# Shaping a nanobody against a Burkholderiales carrier domain

A serine within an Asp-Ser-Leu motif, where carrier proteins typically bear their phosphopantetheine arm, marks the site considered here. The target is a carrier domain-containing protein from Burkholderiales, and the binder is a 124-residue nanobody.

Target sequence: MTTVHTQGIEQLRHWLESRNKEGVEITDDLDLIEARLVDSLSFVEFIYIISEASGQEVDPENLDLEKLKTLRAIAQTYF

Starting nanobody: QVQLVESGGGLVQAGGSLRLSCAASERISSIYPMGWFRQAPGKEREFVAAISEIIGDGDYADSVKGRFTISRDNNKNTISLQMNSLKPEDTAVYYCAAQRGLGYDIASGRDVHWGQGTQVTVSS

A model of the two together, with the target as the first chain:
């Protein structure tokens, strides 16, 4: 049973599903950038959603892209 | 305030190629995309392509995928659009665009700096 991180992460999952035109399975280890669920068009919105859902500020000047590529990494870093 | 200057437009036969360039007067943060929109007579301005430094791969409208390639030149303040296999329906004024801040993506056309535009005409 998952509780605290599930609620915050669920907002991000919902946003990712809204962009999931190809219908790929969004697992915790899916590379969101390689899957084109996050791209140049959506990256700014993506970090805004993470900041809003986690309650943490995501600093655009000090980003580590590797920690943003999967839901697992995002949860570990920001949730 | 950033200024965007397009170049490279012109007249070309169908099947031909053109390369557009856009130079920004200031550096654009690695997270904010720059890109291209186009507007044909009597139509609304539509998204063509965008790229950001941090992602590095271009994003394209379906109508131009496989024919157009957006890239960043050696100067990080400059983007280019290689347009191959041009069709008459590609005829439009092409506008360089840069996202100005947080909020909505560049494809929406909101919160965007615009260039003056450069005409591309593709004859049959």
């Amino acid at each position: 049973m998952t509780t605290v991180h599930t609620q915050g992460i669920e907002q991000l999952r919902h946003w990712l599903e809204s962009r999931n035109k190809e219908g790929v399975e969004i697992t915790d280890d899916l590379d969101l950038i390689e899957a084109r669920l996050v791209d140049s068009l959506s990256f700014v919105e993506f970090i805004y959603i993470i900041s809003e859902a986690s309650g943490q500020e995501v600093d655009p000047e000090n980003l580590d892209l590797e920690k943003l590529k999967t839901l697992r990494a995002i949860a570990q870093t920001y949730f | 305030q950033v200024q965007l200057v397009e170049s490279g437009g012109g007249l070309v036969q169908a099947g031909g190629s053109l390369r557009l360039s856009c130079a920004a007067s200031e550096r654009i943060s690695s997270i904010y995309p720059m890109g291209w929109f186009r507007q044909a007579p009597g139509k609304e301005r539509e998204f063509v392509a965008a790229i950001s430094e941090i992602i590095g791969d271009g994003d394209y409208a379906d109508s131009v995928k496989g024919r157009f390639t957006i890239s960043r030149d050696n100067n990080k303040n400059t983007i280019s659009l290689q347009m191959n296999s041009l069709k008459p329906e590609d005829t439009a004024v092409y506008y360089c665009a840069a996202q100005r801040g947080l909020g909505y993506d560049i494809a929406s056309g909101r919160d965007v700096h615009w260039g003056q535009g450069t005409q591309v005409t593709v004859s049959s």

Every structure and outcome below comes from prediction, and none from measurement. Numbering is sequential along each chain, without an antibody scheme.

Initially, the nanobody's CDR2 surrounds that serine, target S40, while CDR1 covers target F43, V44 and P60. CDR3 reaches target L41 and V44, and framework F47 also rests on L41. Each design alters the incumbent, the best binder so far, and is compared with it.

## Design 1: S52A

When S52A is introduced, the complex is predicted to be tighter. This CDR2 residue trades its side-chain hydrogen bond to target S40 for packing, while keeping its backbone hydrogen bond. A methyl group may fit here at a lower desolvation cost than a hydroxyl. The design becomes the incumbent.

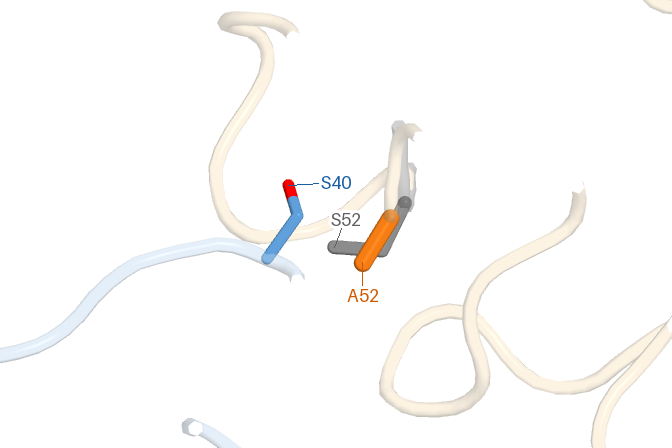
S52A beside target S40, with the old side chain gray, the new one orange and the target blue. These views use one predicted model apiece and draw its polar contacts as dashes; the text goes by what most predictions agree on, which may be fewer bonds.

## Design 2: I54M

Variant I54M behaves in the model as a compromised binder. In CDR2, I54 lies against target F43, L63 and L65, whereas methionine loses L63. A flexible chain probably fills this hydrophobic patch less well than a branched one.

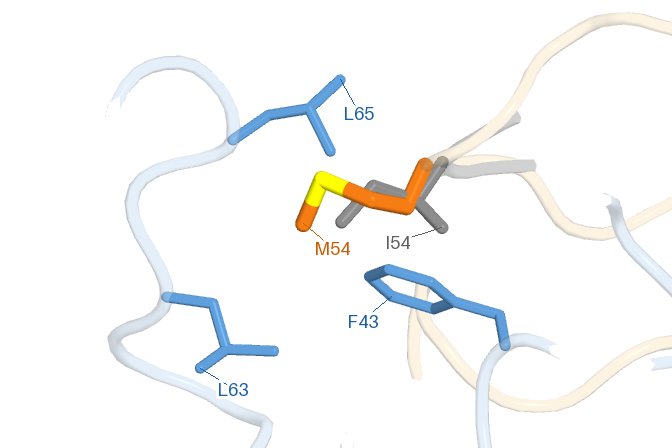
I54M with target F43, L63 and L65.

## Design 3: I54F

The binder is changed by I54F, and severe impairment is predicted. Phenylalanine keeps all of isoleucine's partners and adds target D64 and L68. Wider contact need not mean better fit, and the ring may be too bulky.

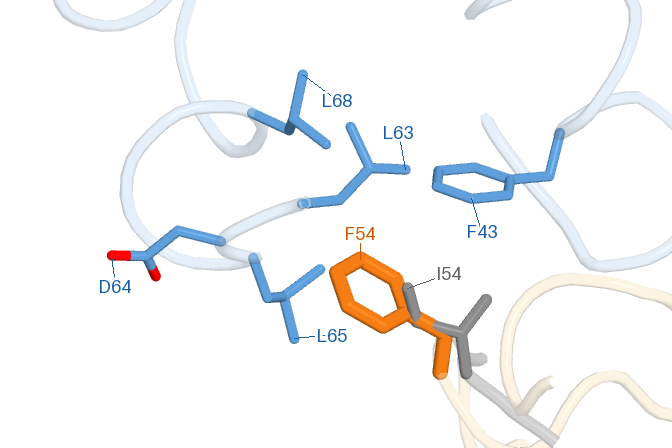
I54F with target F43, L63, D64, L65 and L68.

## Design 4: I31A and I54Y

The binder with I31A and I54Y is a weaker predicted hit than the incumbent. Alanine keeps target F43 and P60 but loses V44, and tyrosine loses target L65, although binder Y32 gains P60. Either loss of hydrophobic packing could be responsible.

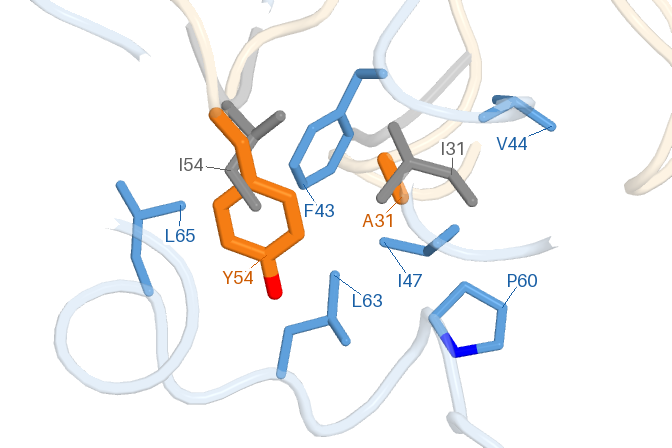
I31A and I54Y with target F43, V44, I47, P60, L63 and L65.

## Design 5: P33G and L102A

Together, P33G and L102A seem to hurt modelled binding greatly. Glycine gives up proline's glancing contact with target S40 and V44, position 102 shifts from target V44 to Y48, and binder D59 stops packing against S40. A looser CDR1 or a smaller CDR3 side chain could explain the decline.

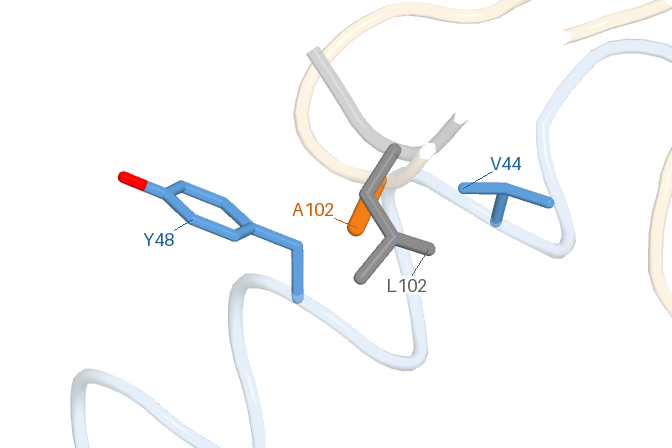
L102A with target V44 and Y48.

## Design 6: D59W and I106W

Under D59W and I106W, predicted affinity falls sharply, and the binder cannot be placed reliably. In the incumbent, D59 forms a salt bridge with target R36 and hydrogen bonds to the backbone of S40 and L41, while binder I106 merely grazes L41. Losing the carboxylate is a plausible cause, though either tryptophan might crowd the interface.

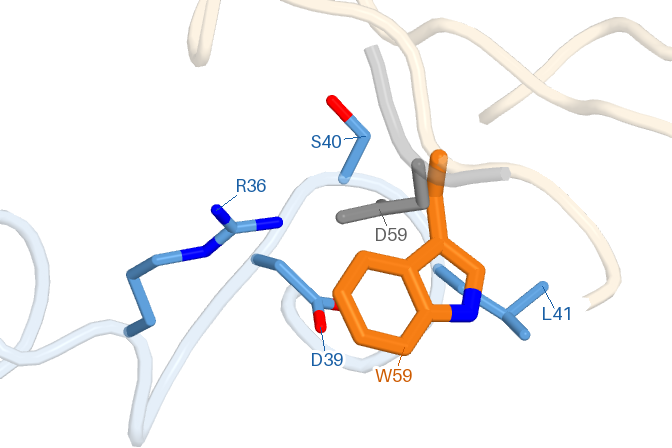
D59W with target R36, D39, S40 and L41.

## Design 7: Y32E and A107R

When Y32E and A107R are introduced, the modelled complex is weaker. Glutamate retains little of tyrosine's packing on target V44. Arginine engages target L41 more than alanine does, but approaches target R19. Both lost packing and charge repulsion may contribute.

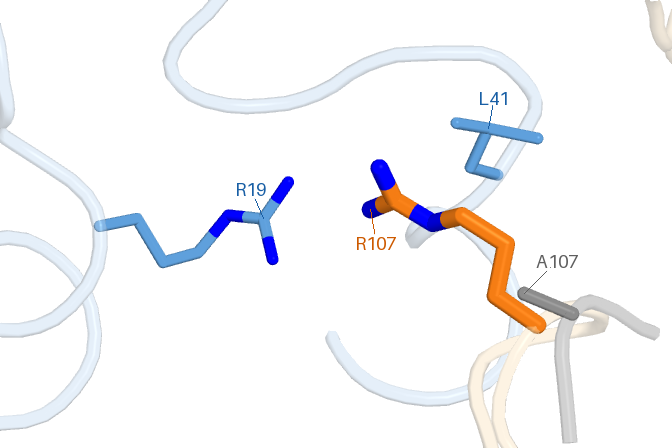
A107R with target R19 and L41.

## Design 8: D57E and G58Y

The variant carrying D57E and G58Y behaves as a badly compromised binder in prediction. The original residues make backbone hydrogen bonds to target S40 and R36, respectively, whereas the variant has no dependable binding geometry. The loop may need glycine's conformational freedom, but neither change is isolated.

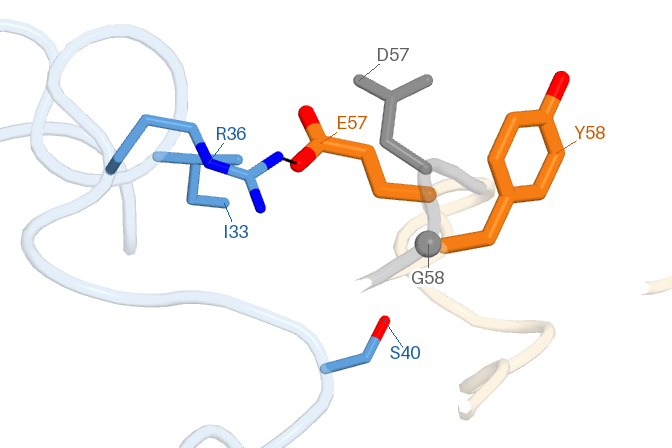
D57E and G58Y with target I33, R36 and S40.

## Design 9: Y32L and D59Q

The binder receives Y32L and D59Q, and predicted binding is impaired. Leucine scarcely reaches target V44, on which tyrosine rests. Glutamine stays against target D39 and L41 but loses the R36 salt bridge and the hydrogen bonds to the target backbone. Relieving repulsion from D39 apparently cannot offset these losses.

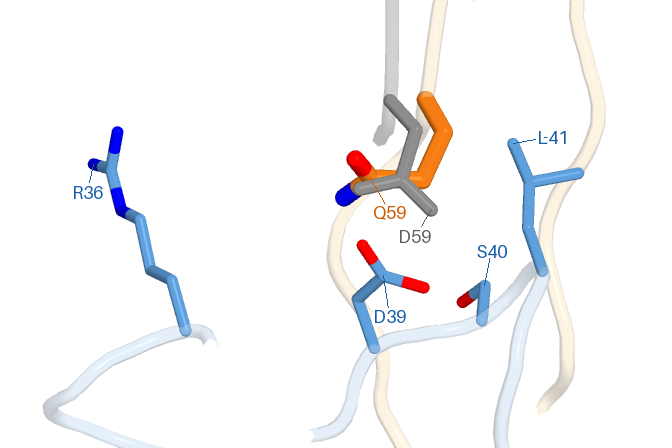
D59Q with target R36, D39, S40 and L41.

## Design 10: A50S

With A50S, the binder is a weaker computed hit than the incumbent. Alanine only brushes target S40 and L41, while serine hydrogen-bonds to the former and packs against the latter. Binder D59 exchanges packing on S40 for another hydrogen bond, but binder A52 and D57 lose their backbone bonds to it. The hydroxyl seems to disturb a better network.

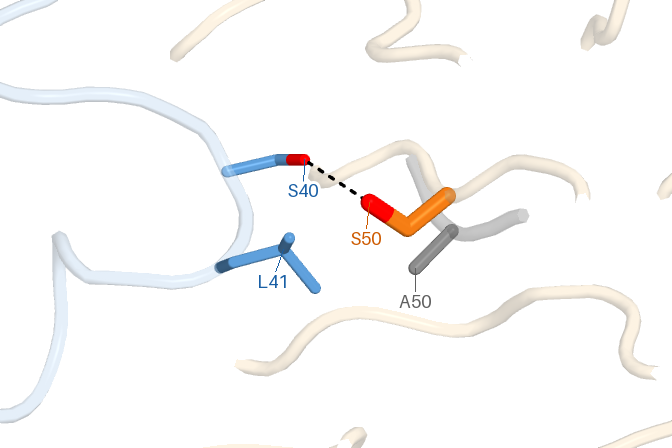
A50S with target S40 and L41.

## Design 11: S30R and L102R

The pairing of S30R and L102R seems to help predicted binding. Where serine has no lasting contact, R30 hydrogen-bonds to the backbone of target P60 and L63. Position 102 leaves target V44 for Y48. Arginine's reach suits both backbone carbonyls and aromatic surfaces, so either change may contribute. Both join S52A in the new incumbent.

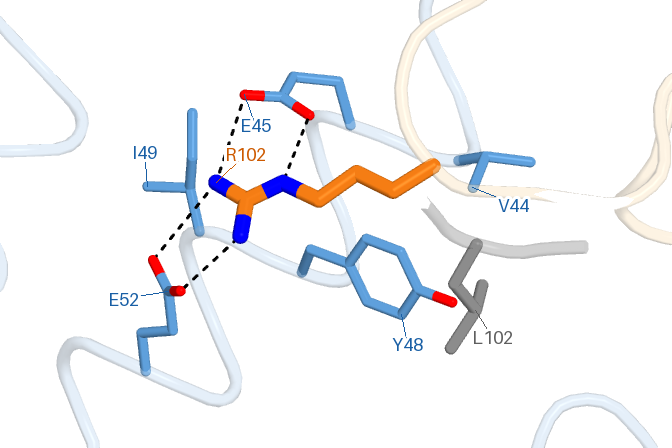
L102R with target V44, E45, Y48, I49 and E52.

## Design 12: S29H and I31L

Under S29H and I31L, expected affinity goes down. Histidine preserves the hydrogen bond to target E61 and adds packing on P60, and binder G58 gains a backbone bond to target R36. Leucine exchanges target V44 for L63. As with I31A, losing V44 may matter, although neither change is made alone.

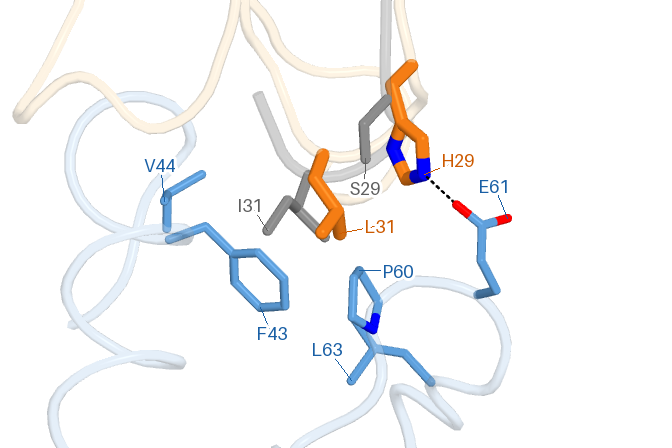
S29H and I31L with target F43, V44, P60, E61 and L63.

## Design 13: D57S and Y104R

When D57S and Y104R are introduced, predicted binding is essentially no different. Serine keeps the backbone hydrogen bond to target S40, which needs no particular side chain. Arginine meets target E45, where tyrosine has no stable partner, but forms no salt bridge. The incumbent stands.

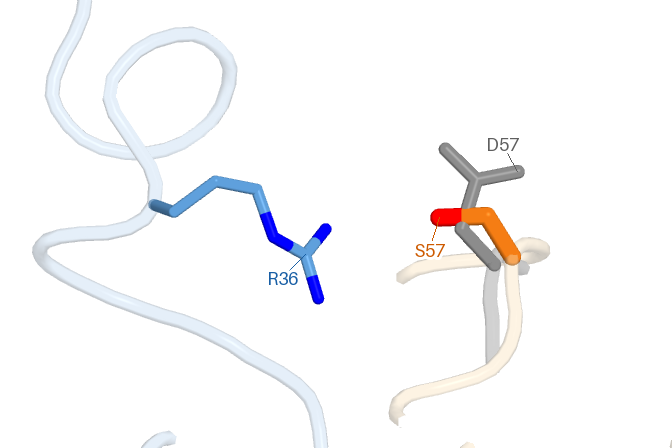
D57S with target R36.

## Design 14: D57F

Variant D57F behaves in the model as roughly equivalent to the incumbent and is not adopted. The backbone bond to target S40 persists, and the ring adds packing against target I33 and R36. The contacts do not explain why this brings no clear gain.

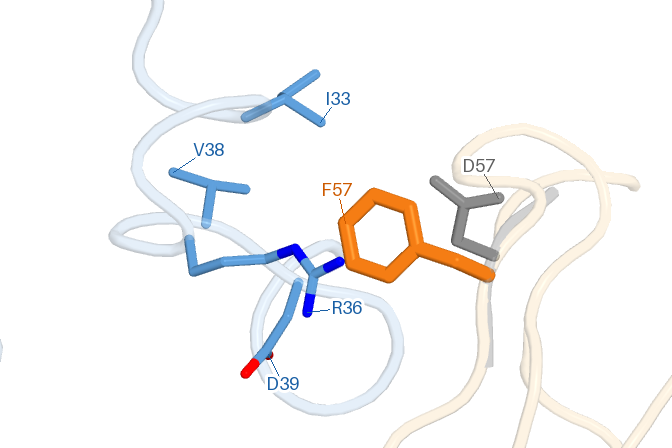
D57F with target I33, R36, V38 and D39.

## Design 15: D57F and Y104F

The binder is changed by D57F and Y104F, and predicted binding is enhanced. F57 again adds target I33 and R36 to its S40 bond, while position 104 makes no persistent target contact before or after. Since D57F alone is neutral, removing the tyrosine hydroxyl appears to matter, at least alongside F57, for reasons the contacts do not reveal. Both changes enter the incumbent.

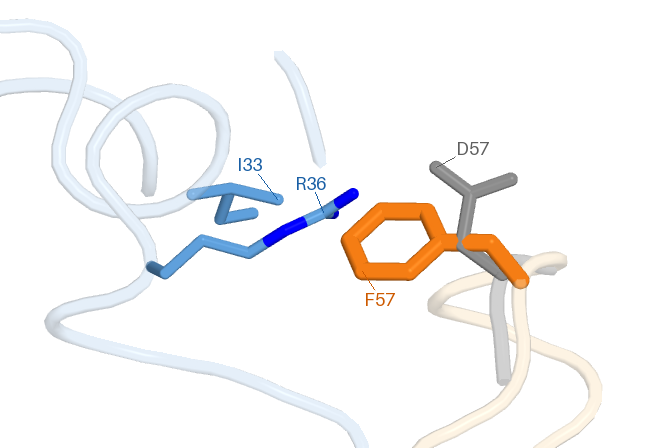
D57F with target I33 and R36.

## Design 16: I54L and G103S

The binder with I54L and G103S is a far weaker predicted hit. Leucine retains target F43, L63 and L65, and position 103 still lacks a steady partner. Elsewhere, binder P33 and F104 gain packing on target S40 and L41, respectively, while binder I55 and A107 lose target I33 and L41. Altered branching or the loss of glycine may shift the loops.

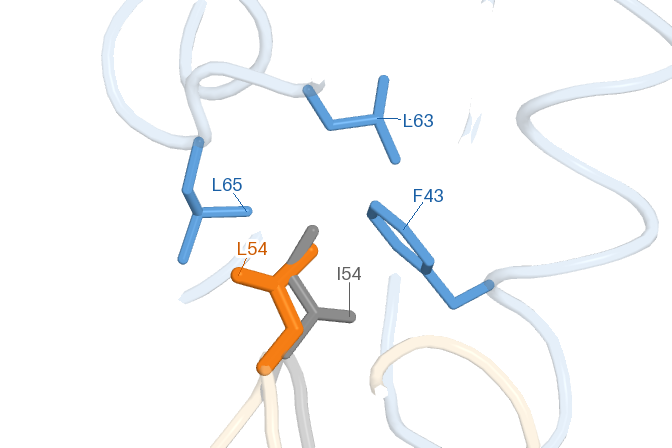
I54L with target F43, L63 and L65.

## Design 17: I31S and A52P

Combining I31S and A52P seems to hurt computed binding severely, leaving no trustworthy pose. Serine removes the hydrophobic side chain that covers target F43, V44 and P60. Proline constrains the backbone where alanine hydrogen-bonds to target S40. Either could unsettle the interface, and the incumbent is retained.

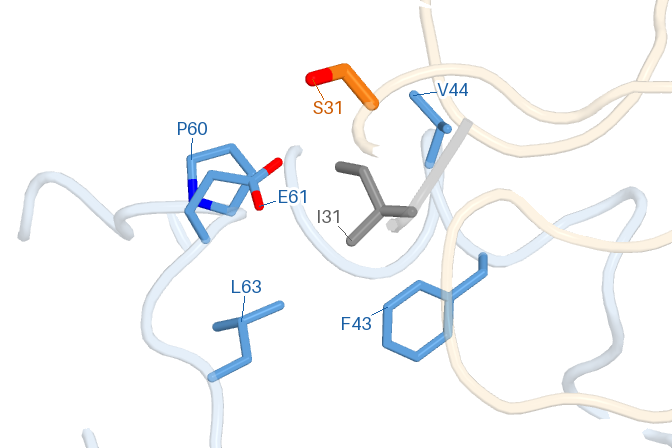
I31S, laid onto the incumbent's pose, with target F43, V44, P60, E61 and L63.

## The resulting nanobody

Design 15 is the best overall. It carries S30R, S52A, D57F, L102R and Y104F, has a confidently modelled interface, and is predicted to bind far better than the starting nanobody.

Final sequence: QVQLVESGGGLVQAGGSLRLSCAASERISRIYPMGWFRQAPGKEREFVAAIAEIIGFGDYADSVKGRFTISRDNNKNTISLQMNSLKPEDTAVYYCAAQRGRGFDIASGRDVHWGQGTQVTVSS

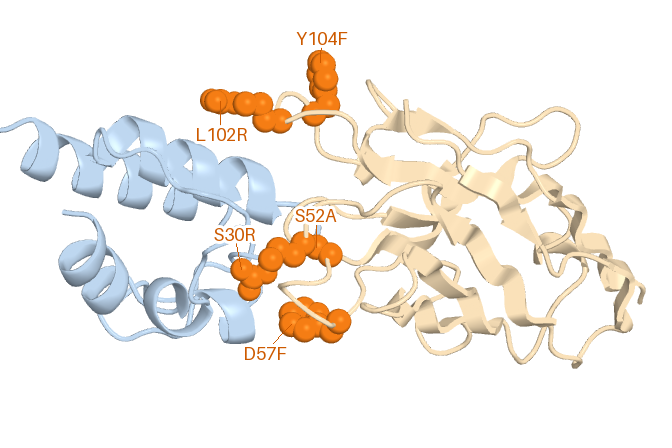
The final complex, with the target pale blue, the binder pale orange and side chains that differ from the start as orange spheres.

## What the target asks of a binder

The predictions favor branched aliphatic side chains around target F43, supplied by binder I31, I54 and I55. Binder Y32 covers target V44, while binder F47 and A107 meet target L41. Around target S40, they favor alanine at binder positions 50 and 52 and aspartate at 59, whose hydrogen bonds to the target backbone persist in the final model although its salt bridge does not.

Binder position 57 is more permissive, keeping its backbone bond as aspartate, serine or phenylalanine, and does best as F57 paired with F104. Arginines at 30 and 102 are favored jointly, reaching the target's L63 backbone and Y48.

The predictions argue against methionine or aromatic rings at binder position 54 and a hydroxyl at 50. Less directly, because the changes come in pairs, they discourage replacing binder I31, Y32, P33, D59 or the glycines at 58 and 103, placing proline at 52, or bringing positive charge near target R19.